# Substitutions in a minibinder against a bacterial flavodoxin-like domain-containing protein

The target was a bacterial flavodoxin-like domain-containing protein.

Target sequence: MEKKFLVVFYSRTGTTKKIAEEISHLLQCDIEEIIDNKDRSGIKGFMTGGRDAMARNLTEIKEIIKNPGDYDIVVIGTPVWAANMTPAIRTYISNNKEKVKQVAFFCTTGGTGIDKTFLEMEVLCGKQPIATFSATARQVKTNKYDLREFIEKLK

Starting binder: NDELTPEEDRRLMRVYKEAMRLAFAGRVDDAIRLAEEAEKNADSEAERETAREMIRFFKAMGPFMKSQ

The predicted pose of the binder on its target:
Amino acid sequence: MEKKFLVVFYSRTGTTKKIAEEISHLLQCDIEEIIDNKDRSGIKGFMTGGRDAMARNLTEIKEIIKNPGDYDIVVIGTPVWAANMTPAIRTYISNNKEKVKQVAFFCTTGGTGIDKTFLEMEVLCGKQPIATFSATARQVKTNKYDLREFIEKLK
Amino acid sequence: NDELTPEEDRRLMRVYKEAMRLAFAGRVDDAIRLAEEAEKNADSEAERETAREMIRFFKAMGPFMKSQ
């Protein structure tokens, strides 16, 4: 009996998107990008986004297309902003945690905040992830990361 | 004009990323000083005001980090 996966992610500059797309390809599963309706571009958007993430603020996200309740495992990805998930991912989890059956997490980081981000996501979901994966932005840019163990844990 | 040029935006982004690295290394005062240098060296009022926002951000960060 095959597990049904969904990859859900937020990405500001494409780093998290690259990892999300690779996971979706390896699992041969559905993928959805969460769109933050607030402008996070440029230095002003980035500073405001970091403040919102640190403060655990929600945001307005575009209506989702894929129902997480239709999947056995939802793989949730976020860049790390101020040692936390982005407001877009916080909003997604807050809105959908009762529908999600099992979770796995991944994040992309400038170099710090991984453990706190995964803890924040776990607490918000109310569920332990079956697997986690992280990479720095530099590792993603240089293709110096390995998803094999993460994928094996999910299957 | 209250908009940043692309060059000003990139310059401030570099400052912010380094200041954030310093802050998470426990060097919040160094992060503040870096943002203050950006304010002093700003080419426009838009750049200067954005650097002031950055200073306020890092000044608030120390107390917030201790309360967590």

All structures and binding outcomes here came from computation, not measurement.

## Round 1: D9Y and F64I

Bottom line on D9Y with F64I: far poorer predicted binding than the starting baseline. Binder Asp9 had touched target Gly42 and hydrogen-bonded to the Ile43 backbone, while binder Phe64 met target Met54. The variant could not be placed reliably, leaving the cause unclear.

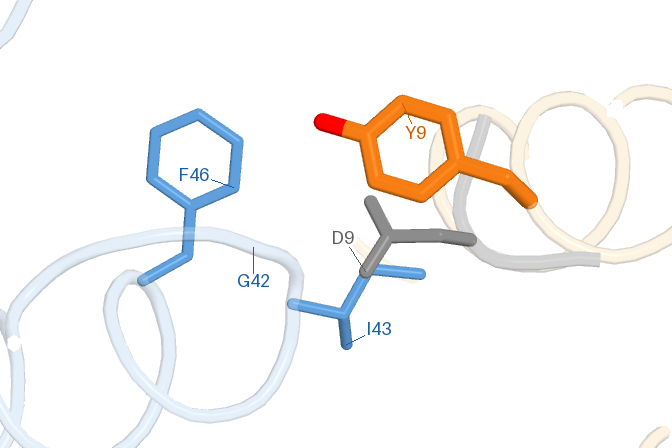
D9Y beside target Gly42, Ile43 and Phe46, with the old side chain gray, the new orange and target residues blue. Each close-up shows one of several predicted models, with close polar atoms joined by dashes; some don't hold up in repeat predictions, and the text doesn't count them.

## Round 2: M13Y and Y16L

The M13Y/Y16L variant was predicted to associate far less readily than the baseline. Binder residue 13 lost target Phe46 while gaining a hydrogen bond to Arg12, and the shorter Leu16 no longer reached target Met47. Binder Asp9 also lost its packing, and new contacts elsewhere apparently could not compensate.

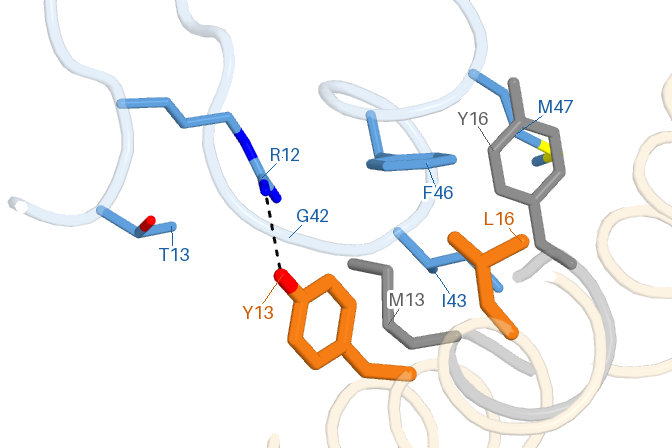
M13Y and Y16L near target Arg12, Ile43, Phe46 and Met47.

## Round 3: D9I and M61F

Benchmarked against the baseline, D9I/M61F ranked far lower for predicted binding and gave no dependable complex. Isoleucine could not supply binder Asp9's side-chain hydrogen bond, and phenylalanine added bulk where binder Met61 had met target Met54. Either might have been responsible.

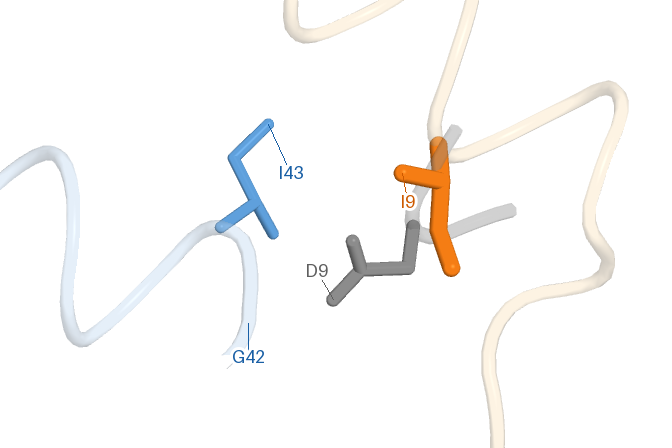
D9I beside target Gly42 and Ile43.

## Round 4: L4K and M13E

The verdict on L4K with M13E was much poorer predicted binding. Binder Leu4 had only grazed the target, whereas Met13 had rested against target Ile43 and Phe46. A charge on that hydrophobic patch was plausibly costly, though no reliable structure emerged.

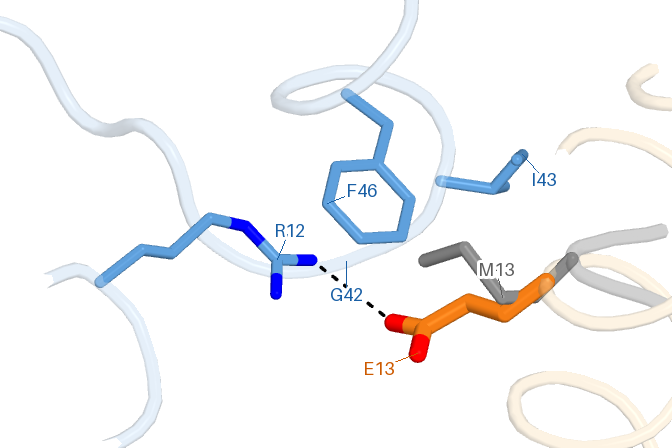
M13E near target Arg12, Ile43 and Phe46.

## Round 5: T50A and F57A

The T50A/F57A variant was expected to associate less readily than the baseline. In the binder's third helix, Thr50 had leaned on target Lys44, and Phe57 on target Arg51 and Met54. The alanines kept little of this contact, suggesting they were too small.

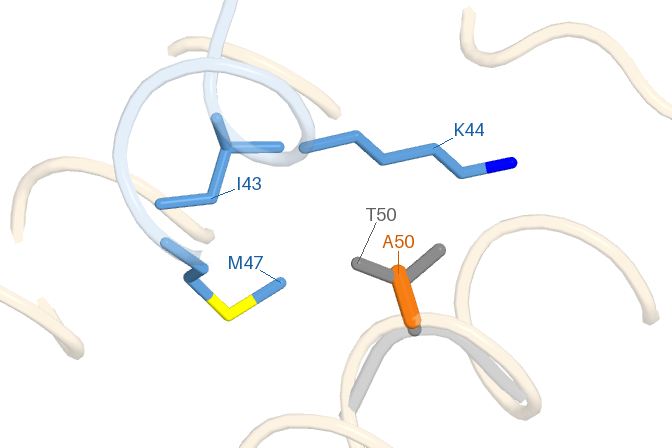
T50A near target Ile43, Lys44 and Met47.

## Round 6: F24K and F64Y

Against the baseline, F24K/F64Y ranked higher for predicted binding. Binder Lys24 gave up phenylalanine's packing against target Ala82 and Ala83 and merely brushed Thr112. Binder Tyr64 still met target Met54 and added a hydrogen bond to the Ala82 backbone, a plausible but not isolated source of the gain. Both substitutions entered the baseline.

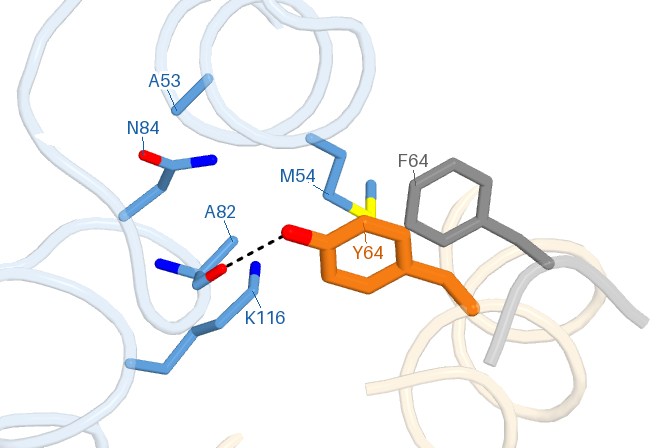
F64Y near target Met54, Ala82 and Asn84.

## Round 7: L12E and F57S

Bottom line on L12E with F57S: far poorer predicted binding, with no trustworthy placement. Binder Leu12 had touched target Ile43, and binder Phe57 had spanned target Met47, Gly50, Arg51 and Met54. Polar replacements probably undermined the hydrophobic contact of both helices.

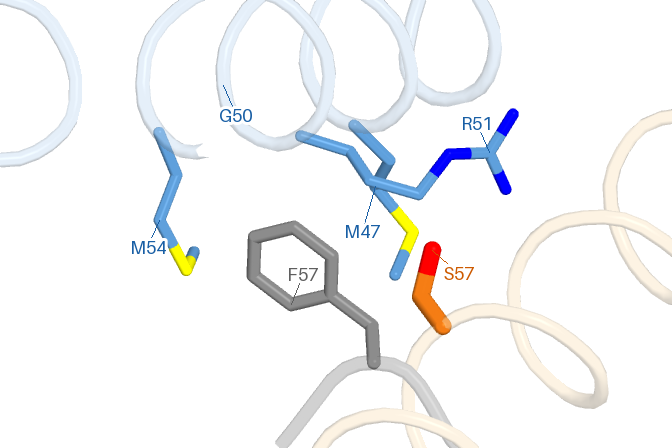
F57S near target Met47, Gly50, Arg51 and Met54.

## Round 8: L12R and F57R

The L12R/F57R variant was predicted to associate far less readily than the baseline, and its position was uncertain. With both charges faring badly at binder position 12, each alongside a polar residue 57, lost hydrophobic packing seemed the simplest explanation.

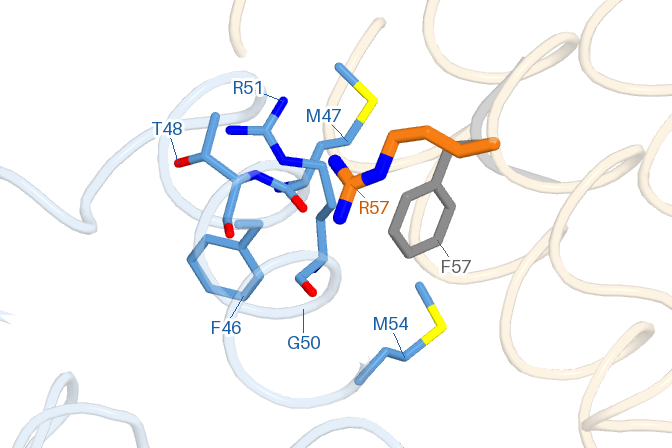
F57R, laid onto the earlier design's pose, near target Met47, Arg51 and Met54.

## Round 9: D2K and L12V

Compared with the baseline, D2K/L12V ranked far lower for predicted binding and yielded no reliable complex. Binder Asp2 had skimmed target Lys44, which a lysine might repel, and valine may have been too short to replace binder Leu12 against target Ile43.

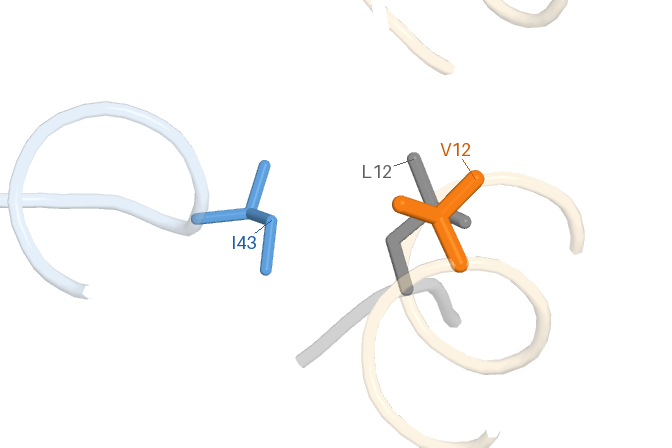
L12V beside target Ile43.

## Round 10: D2E and K17E

D2E with K17E left predicted binding about the same, and neither was kept. Binder residue 2 stayed acidic and only grazed target Lys44, while binder residue 17 made no lasting contact with either charge, probably explaining the tolerance.

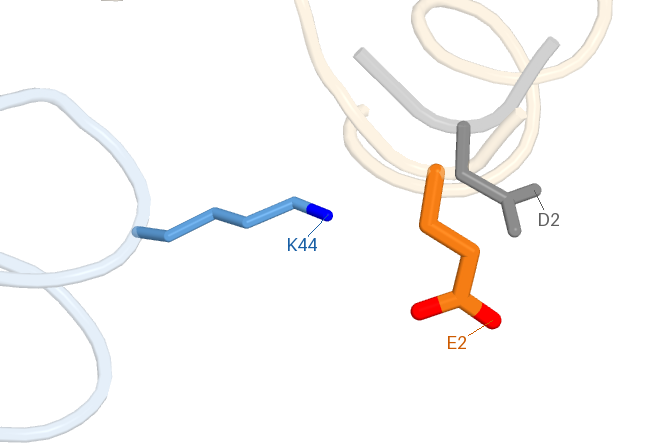
D2E beside target Lys44.

## Round 11: K17R and T50I

The K17R/T50I variant was expected to associate far less readily than the baseline. Binder Arg17 made no stable contact, and Ile50 touched target Ile43 and Lys44 as threonine had. Binder Gln68 lost its hydrogen bond to target Lys116, while binder Glu53 gained a salt bridge to target Arg51. These shifts did not explain so large a drop.

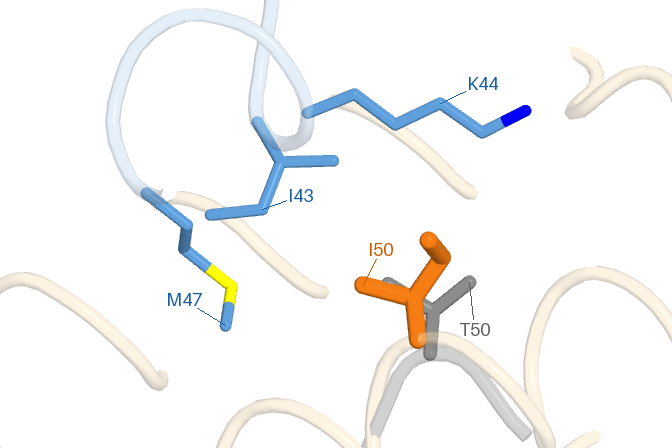
T50I near target Ile43, Lys44 and Met47.

## Round 12: F57R and Q68S

Benchmarked against the baseline, F57R/Q68S ranked far lower for predicted binding. Binder Arg57 hydrogen-bonded to the target's Met47 backbone but covered less surface and approached target Arg51, probably causing repulsion. Binder Ser68 lost the bond to target Lys116, and binder Tyr64 lost its packing with target Met54 and its bond to Ala82.

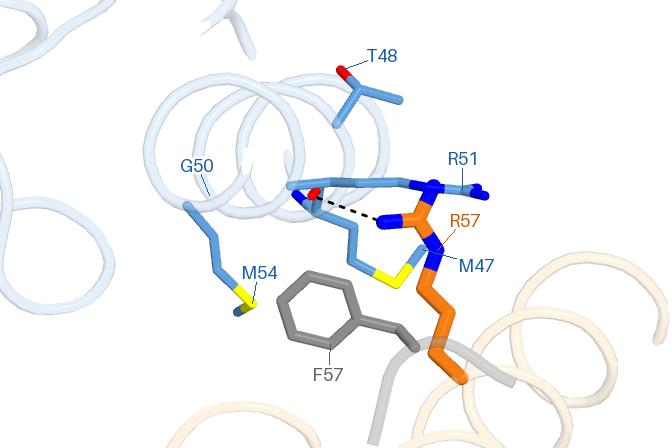
F57R near target Met47, Arg51 and Met54.

## Round 13: D9Y and K17R

The result of D9Y with K17R was far poorer predicted binding, without a dependable structure. Because binder Lys17 had lacked stable contact, suspicion fell on exchanging binder Asp9, a compact partner for the target's Ile43 backbone, for a bulky ring.

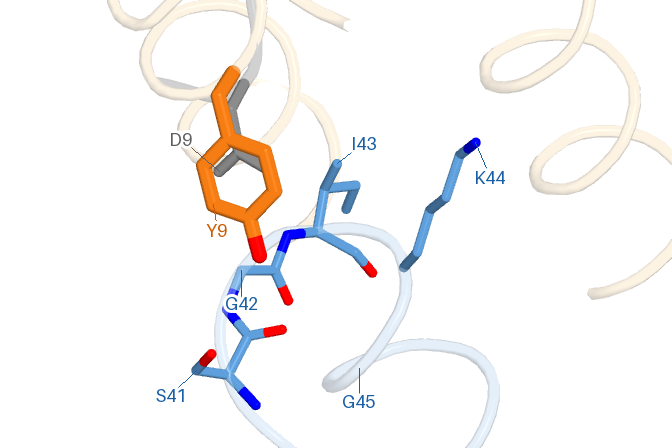
D9Y, laid onto the earlier design's pose, near target Gly42, Ile43 and Lys44.

## Round 14: V28S and T50V

The V28S/T50V variant was predicted to associate far less readily than the baseline. Binder residue 28, in the second helix, made no regular contact before or after. Binder Val50 kept threonine's packing against target Ile43 and Lys44, yet the distant hydrogen bonds to target Ala82 and Lys116 disappeared. Threonine's hydroxyl may have mattered, though the contacts did not show how.

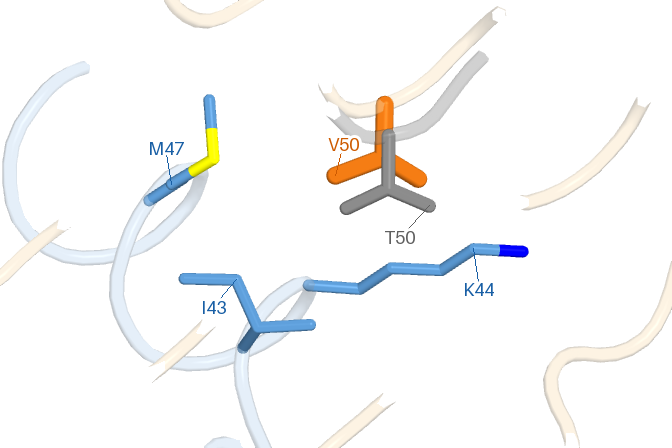
T50V near target Ile43, Lys44 and Met47.

## Round 15: K24T and V28S

Set against the baseline, K24T/V28S ranked higher for predicted binding. Where lysine had hardly engaged, binder Thr24 nestled against target Ala83 and hydrogen-bonded to Thr112. Binder Tyr64 also gained a bond to target Asn84. Since binder Ser28 remained outside the interface, the short polar threonine seemed the likelier contributor. Both substitutions were carried forward.

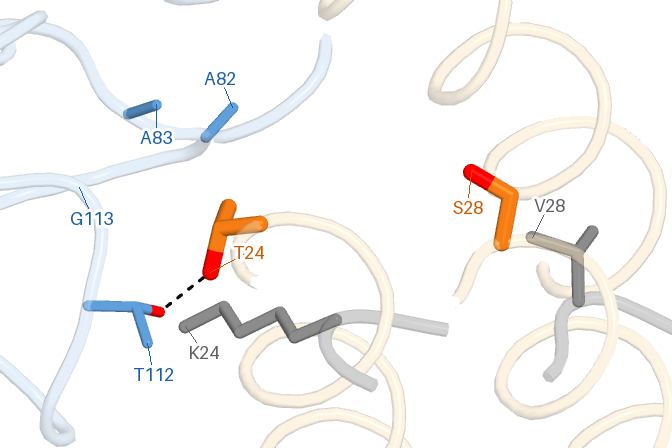
K24T and V28S with target Ala82, Ala83 and Thr112.

## Round 16: Y16F and F57M

Bottom line on Y16F with F57M: far poorer predicted binding. Binder Phe16 preserved the ring's contacts with target Ile43, Phe46 and Met47, but binder Met57 kept only target Arg51, losing Gly50 and Met54. Hydrogen bonds to target Thr112 and Ala82 also vanished. Reduced coverage at binder position 57 was a plausible cause, although tyrosine's lost hydroxyl could have contributed.

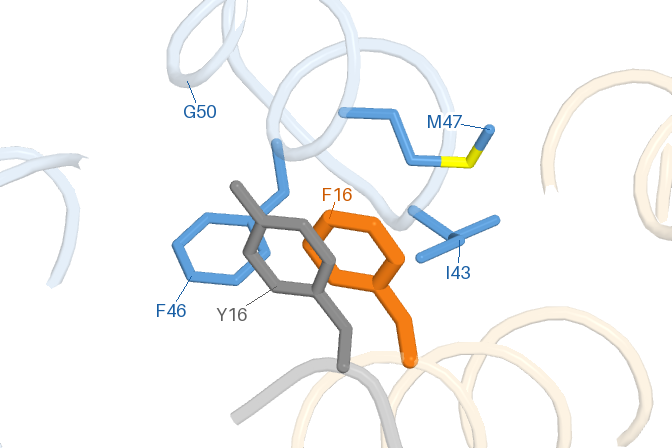
Y16F near target Ile43, Phe46 and Met47.

## Round 17: D9S and Y64F

The D9S/Y64F variant was expected to associate far less readily than the baseline. Binder Ser9 scarcely reached target Ile43 and lost the backbone hydrogen bond. Binder Phe64 still lay against target Met54 and Lys116 but could not bond to Ala82 or Asn84. Losing polar anchors at both ends of the interface probably accounted for the decline.

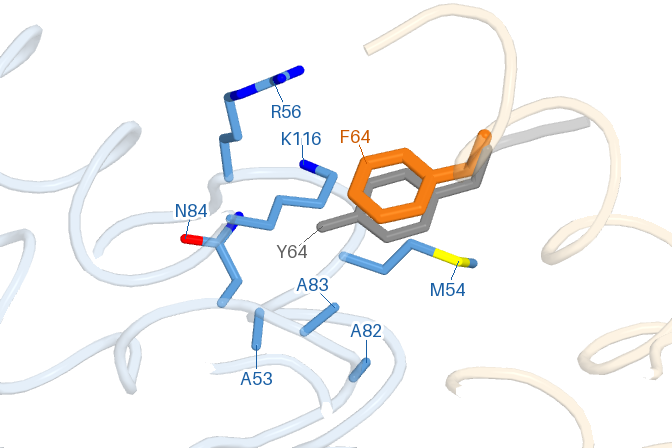
Y64F near target Met54, Ala82, Asn84 and Lys116.

## Round 18: M13V and M54L

Benchmarked against the baseline, M13V/M54L ranked higher for predicted binding, and both substitutions were kept. Binder Val13 retained target Gly42, Ile43 and Phe46 as partners, and binder Leu54 retained target Ile43 and Met47. Binder Tyr16 gained a hydrogen bond to the target's Phe46 backbone, and binder Glu53 a salt bridge to target Lys44, though the bond to target Asn84 was lost. The branched, less flexible side chains may have seated the helices better.

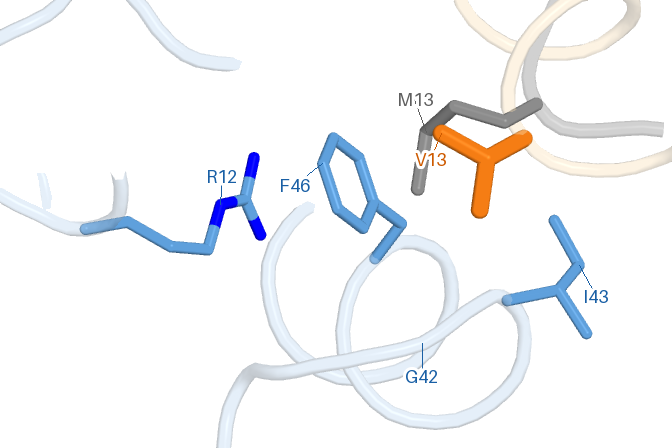
M13V near target Gly42, Ile43 and Phe46.

## The final design

The round 18 variant was the best overall, with far better predicted binding than the start. It carried M13V, F24T, V28S, M54L and F64Y.

Final binder: NDELTPEEDRRLVRVYKEAMRLATAGRSDDAIRLAEEAEKNADSEAERETARELIRFFKAMGPYMKSQ

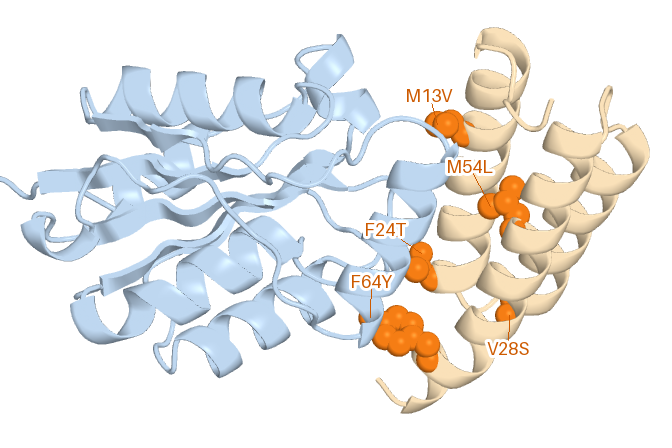
The final complex, with the target pale blue, the binder pale orange and side chains that differ from the start as orange spheres.

## What the predictions favored

Because substitutions came in pairs, preferences at single positions remained inferences. The predictions favored a hydrophobic face over target Ile43, Phe46, Met47 and Met54. The binder supplied it with aliphatic side chains at Leu12, Val13, Leu54 and Met61, and aromatic rings at Tyr16 and Phe57.

Around that face, they favored well-placed polar groups on the binder: Asp9 for the target's Ile43 backbone, Thr24 for target Thr112 and Tyr64 for the target's Ala82 backbone. Threonine was also preferred at binder position 50, for unclear reasons.

They disfavored designs that put charges at binder positions 12, 13 or 57, removed the ring at 16 or 57, dropped the hydroxyl at 50 or 64, or replaced Asp9.